The target is a bifunctional isochorismate lyase/aryl carrier protein from Micrococcales, or possibly one domain of it: MSPSEALERARALAAAVVPDDLADVQGDEDLRDYGLDSVRVIGLLTAVRDAGGAIEYADLVGGPTLDILAGALAAAHPAPQEGES

The starting design is an 83-residue minibinder: SLSPEELARREFARRIRAELARMKGDAQRYKNRDGGKSPEARREFREAISKAERFLDSDSDDIEKGFSIIEIIVDVFIKYVLN

Computed backbone of the complex, before any changes:
Amino acid sequence: MSPSEALERARALAAAVVPDDLADVQGDEDLRDYGLDSVRVIGLLTAVRDAGGAIEYADLVGGPTLDILAGALAAAHPAPQEGES
Amino acid sequence: SLSPEELARREFARRIRAELARMKGDAQRYKNRDGGKSPEARREFREAISKAERFLDSDSDDIEKGFSIIEIIVDVFIKYVLN
Repeated sequence: MSPSEALERARALAAAVVPDDLADVQGDEDLRDYGLDSVRVIGLLTAVRDAGGAIEYADLVGGPTLDILAGALAAAHPAPQEGES
Repeated sequence: SLSPEELARREFARRIRAELARMKGDAQRYKNRDGGKSPEARREFREAISKAERFLDSDSDDIEKGFSIIEIIVDVFIKYVLN
């Protein structure tokens, strides 16, 4: 999964939890500024884990961002290496 | 005089306490309104809230203990609110 794909998956997961449109939200913006409370942050945590991402609440204590979610998704679904055979 | 590492640790401990206080408040609201889908859920919310209250009242900056209580609340929310 490329960094761009990971970011868009993170945005899609966040959009399912937050009612606001996140299309213009930058990856380093604190999602709590867009209406995320503690329960919805836990919902994001669960959604990332269901997608295979390894993520802990400690990663989000400083502020949940799309970049943090994307990082967990990218690590769980690394981009295919160019096939060298 | 505190080292930069100890200052950073204290800052993170403060953030954990602030987050735990916020999560405790959210847990009380769910316990009081929806408290309950079952007596078991209500009991687990009450116990998690009590652990958070004792930790916050102690003025502890123990990062590991604070985070363990956060994880207890997370588990209660996942089990009874988000599923």

The site on the target is mostly helical. It offers nonpolar surface at V39, I42, Y57, A58 and V61, hydroxyls at S38 and T46, and positive charges at R32 and R49, while loops contribute G62 and the acidic D37 and E56. Every structure here is predicted, and every verdict on binding is computed from those structures rather than measured. Each candidate makes its substitutions in the binder, working from the best design so far.

## I16N and F77I

What happens with asparagine at position 16 in helix 1 and isoleucine at 77 in helix 3? The candidate ranks worse, so the starting design stays. Neither can be placed reliably on the target, which leaves no contacts to explain the difference.

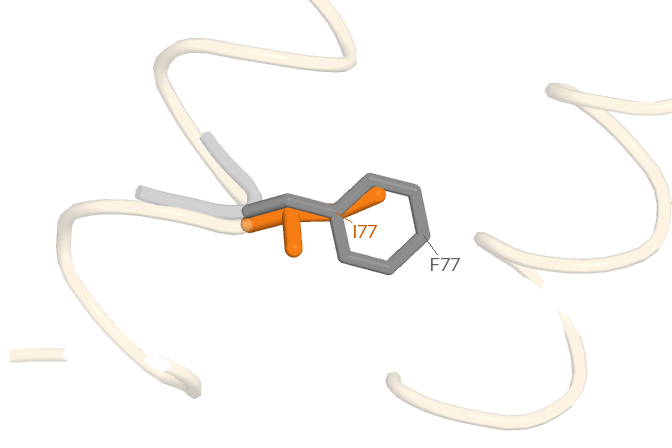
F77I, with the old binder laid onto the new pose and no target residue near enough to draw; close-ups show old side chains in gray, new ones in orange and target residues in blue. Only one of the repeated predictions is pictured each time, with dashes for its possible hydrogen bonds; some don't hold up in repeat predictions, and the text doesn't count them.

## F12E and F67L

How does the binder fare when F12 in helix 1 becomes glutamate and F67 in helix 3 becomes leucine? It ranks far better, and both substitutions carry forward. The model now settles on a clear binding position, with L67 against the target's A58 and E12 making no consistent contact. Leucine may fit where a ring is too bulky, but the pair's effects cannot be separated.

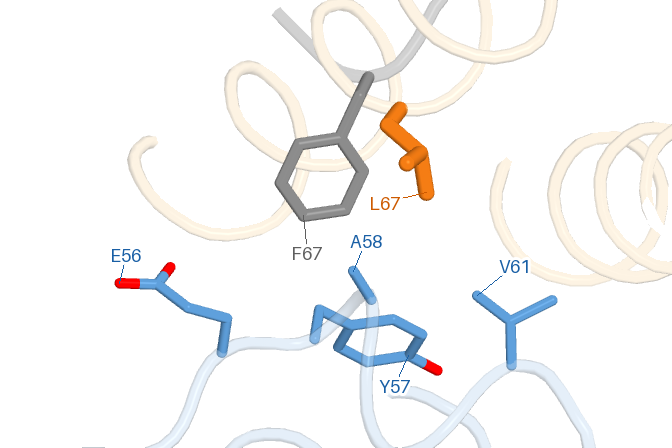
F67L beside the target's E56, Y57, A58 and V61.

## I70Y

Does tyrosine suit position 70 in helix 3? I70Y is predicted to impair binding severely and is dropped. Isoleucine rests against the target's Y57, whereas the tyrosine version has no dependable placement. There is probably too little room for another large ring.

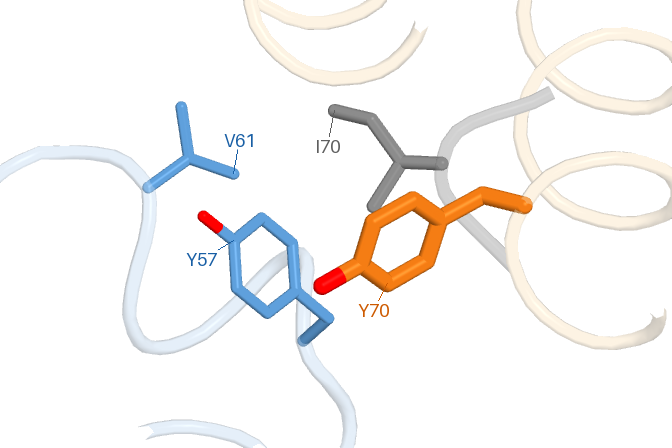
I70Y with the target's Y57 and V61.

## I16L

What does moving a side-chain branch do at position 16? I16L ranks worse, so isoleucine remains. I16 only grazes the target's V61, and leucine keeps no regular contact. So faint a touch explains little, and packing within the binder may also matter.

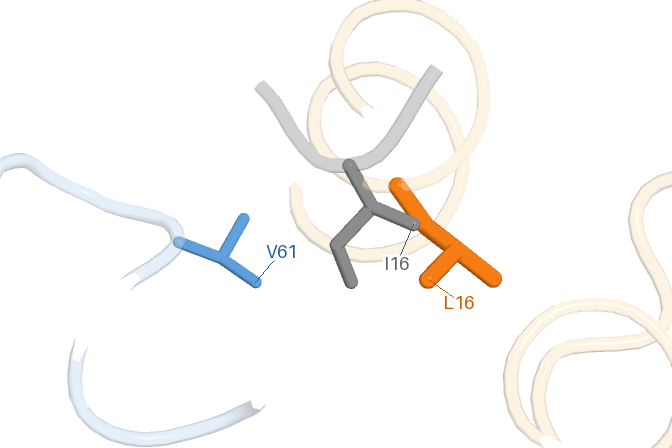
I16L near the target's V61.

## I78F

How about an aromatic ring at position 78 in helix 3? I78F ranks far worse and is set aside. Isoleucine lies against the target's I42, but with phenylalanine the docking becomes uncertain. A broad, rigid ring may be the wrong shape for this spot.

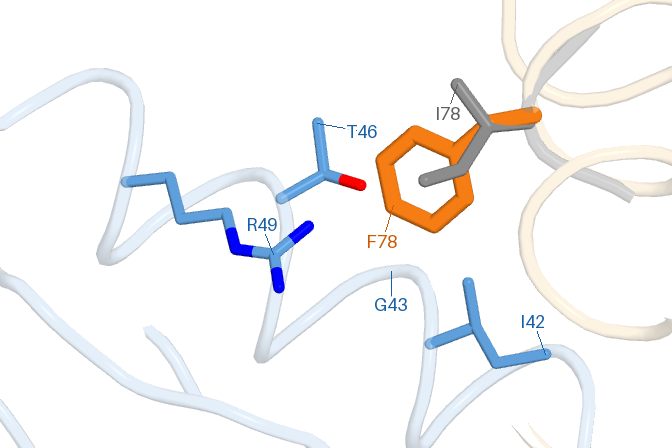
I78F laid onto the earlier design's pose, with the target's I42, G43, T46 and R49.

## D26Q

What if D26 in helix 1 becomes a neutral glutamine? Predicted binding suffers, and aspartate stays. D26 sits near a like charge, the target's D37, but it also nestles against the target's S38 and hydrogen bonds to its side chain and backbone. Glutamine merely brushes target residues D37, S38 and V39. Those hydrogen bonds seem to outweigh the repulsion.

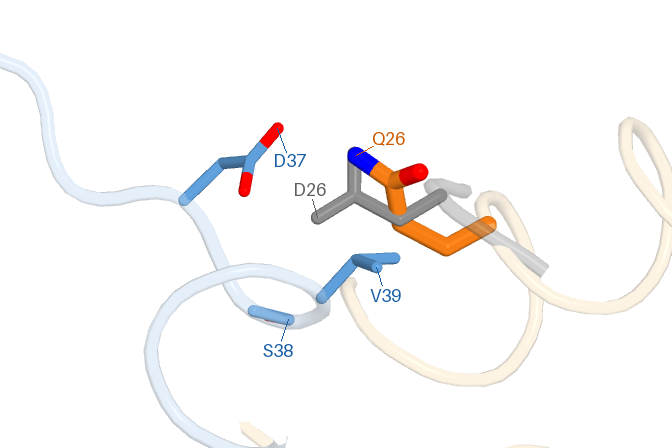
D26Q facing the target's D37, S38 and V39.

## R22A and V81A

What comes of trimming R22 in helix 1 and V81 in helix 3 to alanine? The pair ranks worse and is not kept. A22 removes a positive charge near the target's R32 and lightly touches its S38. A81 gives up valine's faint contact with the target's V39, and the binder's Y30 loses its packing there too. Uncovering V39 may be the cost, though neither substitution is tested alone.

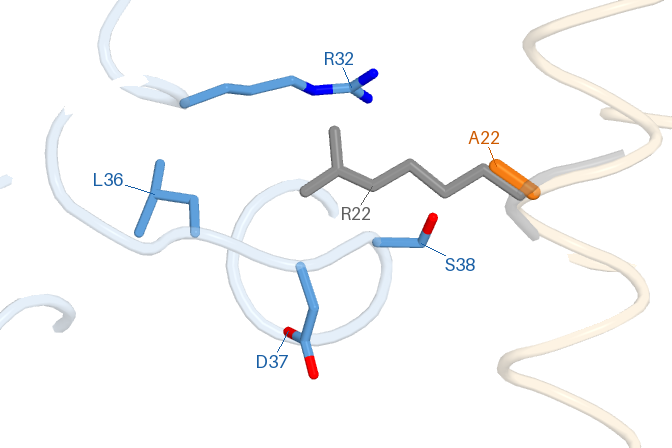
R22A with the target's R32, L36, D37 and S38.

## R15L

How does leucine compare with arginine at position 15 in helix 1? R15L is predicted to improve binding and joins the best design so far. Both side chains just skim the target's V61 and G62, so the contacts do not explain the gain. Possibly it helps to remove a charge from beside this nonpolar patch.

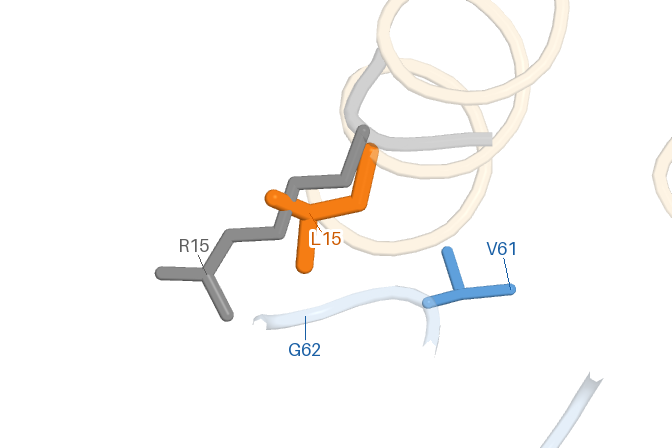
R15L next to the target's V61 and G62.

## R22E and V74F

What follows from reversing the charge at 22 while enlarging V74 in helix 3 to phenylalanine? The candidate ranks far worse and is discarded. Before, R22 lies near the target's R32 and V74 fits against its I42 and Y57. Afterward, no reliable arrangement emerges. Since glutamate should complement R32, crowding by F74 is the likelier cause, although that is not isolated.

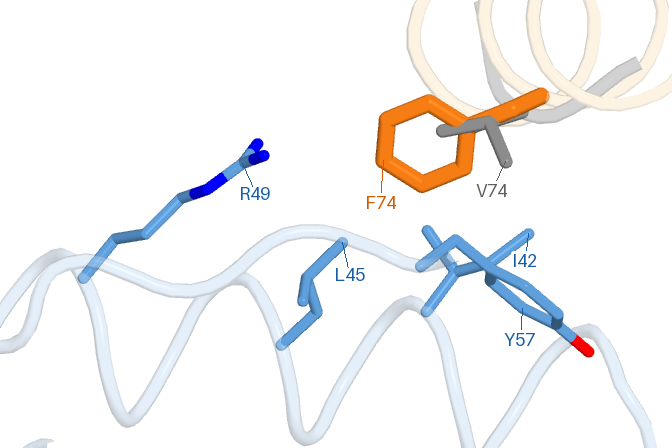
V74F laid onto the earlier design's pose, with the target's I42, L45, R49 and Y57.

## L15A

Does size matter at position 15? L15A leaves predicted binding about unchanged, and leucine is retained. Alanine keeps the light touch on the target's V61 and loses the one on G62. This fits the idea that the earlier gain comes from removing arginine more than from adding leucine's bulk.

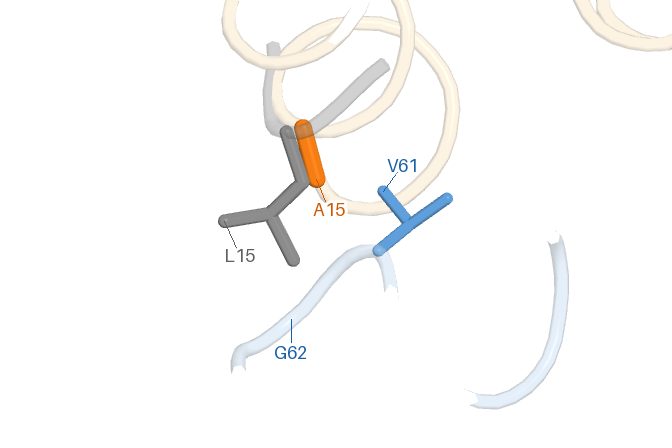
L15A alongside the target's V61 and G62.

## V74E

How does position 74 respond to an acid? V74E is predicted to impair binding sharply, so valine stays. Its packing against the target's I42 and Y57 gives way to a complex the model cannot pin down. Burying a carboxylate there would strip away its water, a likely reason for the drop.

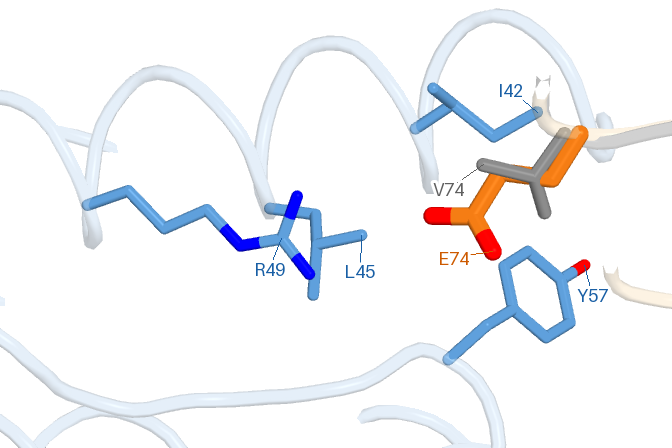
V74E laid onto the earlier design's pose, with the target's I42, L45, R49 and Y57.

## M23L

Can leucine stand in for methionine at position 23 in helix 1? M23L ranks worse and is left behind. Methionine reaches both S38 and Y57 on the target, while leucine reaches only Y57. Elsewhere, the binder's R22 settles against the target's R32, and its D26 is no longer close to the target's D37. Methionine's flexible, unbranched chain may follow this surface better.

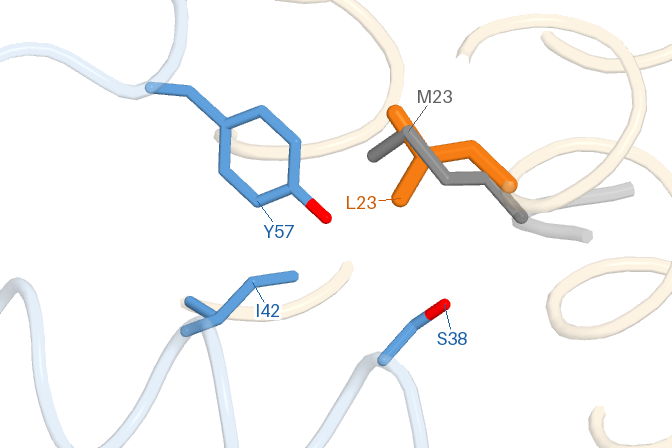
M23L among the target's S38, I42 and Y57.

## L15A and F77L

What about alanine at 15 together with leucine at 77? This combination is predicted to impair binding, and neither substitution is adopted. A15 still grazes the target's V61, and L77 meets its V39 and I42 just as phenylalanine does. The target's D37 even gains packing from the binder's D26 and a hydrogen bond from Y30. Because L15A alone is neutral, F77L is the probable cause, perhaps because leucine covers the patch less fully.

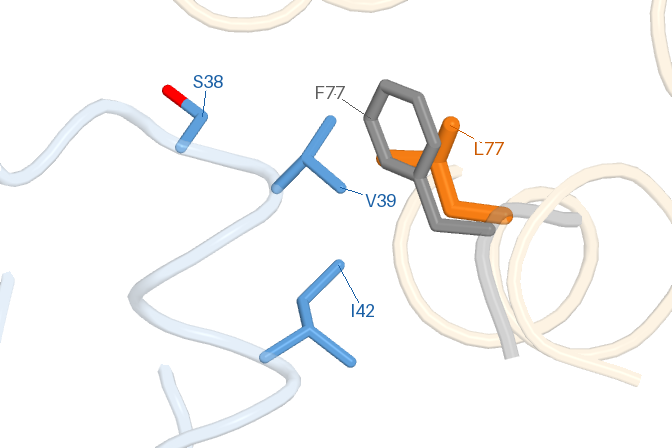
F77L with the target's S38, V39 and I42.

## Y30R

What does a positive charge do at position 30 in helix 1? Y30R ranks far worse, and tyrosine keeps its place. Arginine preserves the packing on the target's V39 and adds a salt bridge to its D37. The binder's R22 and F77 gain contact with the target's R32 and S38 respectively, and the binder's E71 escapes the like charge of the target's E56. These mostly attractive changes do not account for the result, a reminder that a modelled salt bridge guarantees nothing.

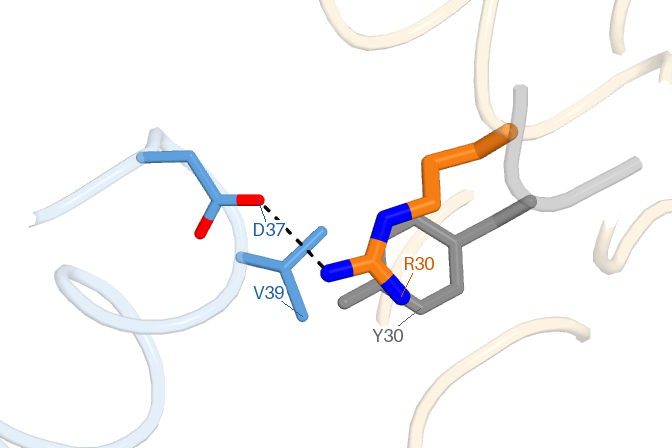
Y30R beside the target's D37 and V39.

## V74S and F77Y

How does helix 3 take to hydroxyls at positions 74 and 77? The candidate ranks worse and goes no further. S74 holds on to the target's I42 but loses its Y57. Y77 still covers the target's V39 and I42, adding packing and a hydrogen bond at S38, while the binder's R29 forms a salt bridge with the target's D37. The new polar contacts may not repay the lost nonpolar packing, but either substitution could be responsible.

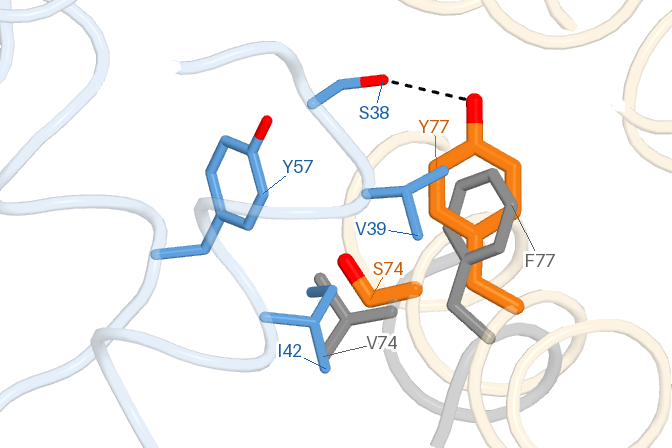
V74S and F77Y with the target's S38, V39, I42 and Y57.

## L15Y and F77I

What if position 15 gains a ring and position 77 loses one? Binding is predicted to weaken, so L15 and F77 remain. Y15 turns a light touch into packing on the target's V61 and a hydrogen bond to its backbone, and I77 still meets the target's V39 and I42. The binder's D26 and Y30 gain contacts with the target's D37, but its L67 comes off the target's A58. That loss or the smaller side chain at 77 could explain the decline.

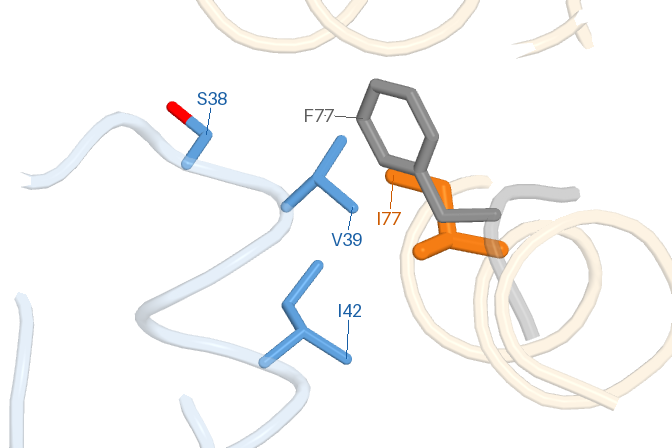
F77I near the target's S38, V39 and I42.

## E12F and I78R

Where does the design land with phenylalanine back at 12 and arginine at 78? It ranks better and becomes the best design so far. Unlike E12, F12 lies against the target's V61, and the binder's L15 now packs there too. R78 keeps isoleucine's contact with the target's I42 despite the like charge of nearby R49, perhaps because it can bend where a ring cannot. The binder's R22 also leans on the target's R32, and its Y30 hydrogen bonds to the target's D37. Fuller coverage of V61 is a plausible benefit, but the credit belongs to the pair.

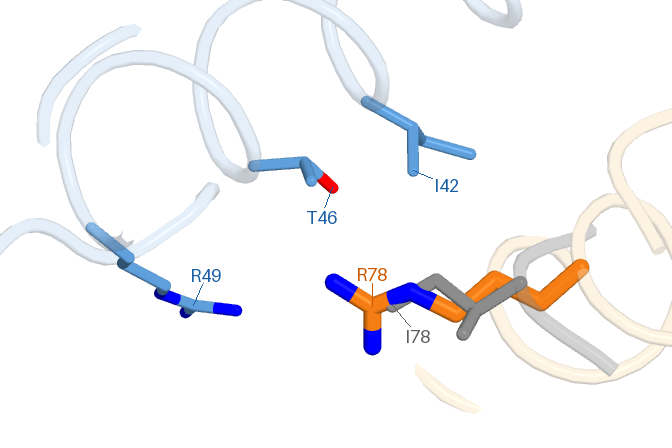
I78R with the target's I42, T46 and R49.

## E19M and M23F

What does a more hydrophobic helix 1 bring, with methionine at 19 and phenylalanine at 23? It ranks far worse, and both substitutions are dropped. E19 forms a salt bridge with the target's R32, hydrogen bonds to its Y57 and rests on Y57 and V61. M19 keeps that packing and adds the target's L60, but loses the polar links. F23 touches the target's S38 as well as Y57, where M23 now meets only Y57.

The binder's D26 also packs against the target's S38 and leaves its D37, while the binder's E71 reaches the target's Y57. The extra packing apparently cannot offset the loss of E19's bonds, a poor fit of F23, or both.

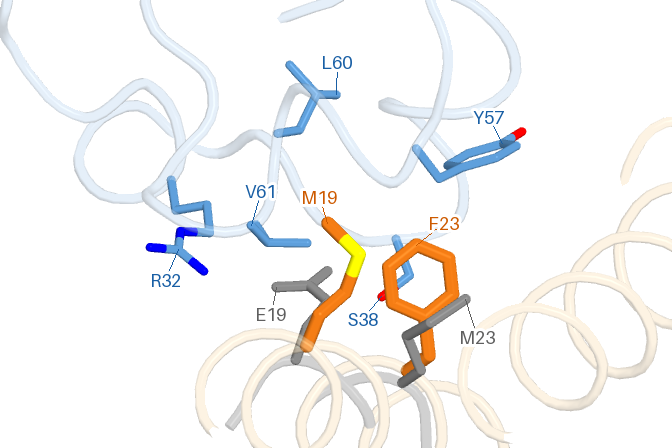
E19M and M23F with the target's R32, S38, Y57, L60 and V61.

## What this target wants

The best design overall is the E12F and I78R candidate: SLSPEELARREFARLIRAELARMKGDAQRYKNRDGGKSPEARREFREAISKAERFLDSDSDDIEKGLSIIEIIVDVFRKYVLN

It ranks far better than the start and has a confidently predicted interface. With position 12 back to phenylalanine, it differs only by R15L, F67L and I78R.

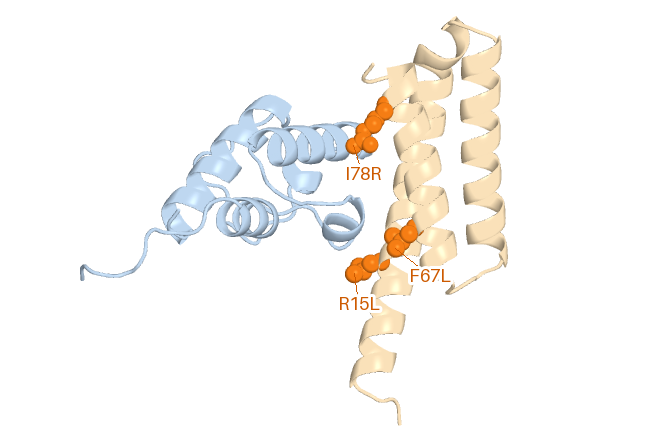
The whole final complex, with the target in pale blue, the binder in pale orange and side chains that differ from the start as orange spheres.

The predictions favor a closely fitted nonpolar face on the binder's helix 3. Aliphatic L67, I70 and V74 cover the target's A58, Y57 and I42, while aromatic F77, helped by V81 and the loop residue L82, covers its V39 and I42. Position 78 accepts isoleucine or a flexible arginine.

On helix 1, they favor F12 and an uncharged residue at 15 beside the target's V61, isoleucine at 16, and a flexible M23 against the target's Y57. Polar anchors complete the face: E19 for the target's R32 and Y57, D26 for its S38, and Y30 for its D37 and V39.

They disfavor rings at 70 and 78, an acid at 74, glutamine at 26 and arginine at 30. Every replacement of F77 also ranks worse, though each comes with a second substitution. Across these models, keeping the existing fit and hydrogen bonds appears to matter more than adding contacts or separating every pair of like charges.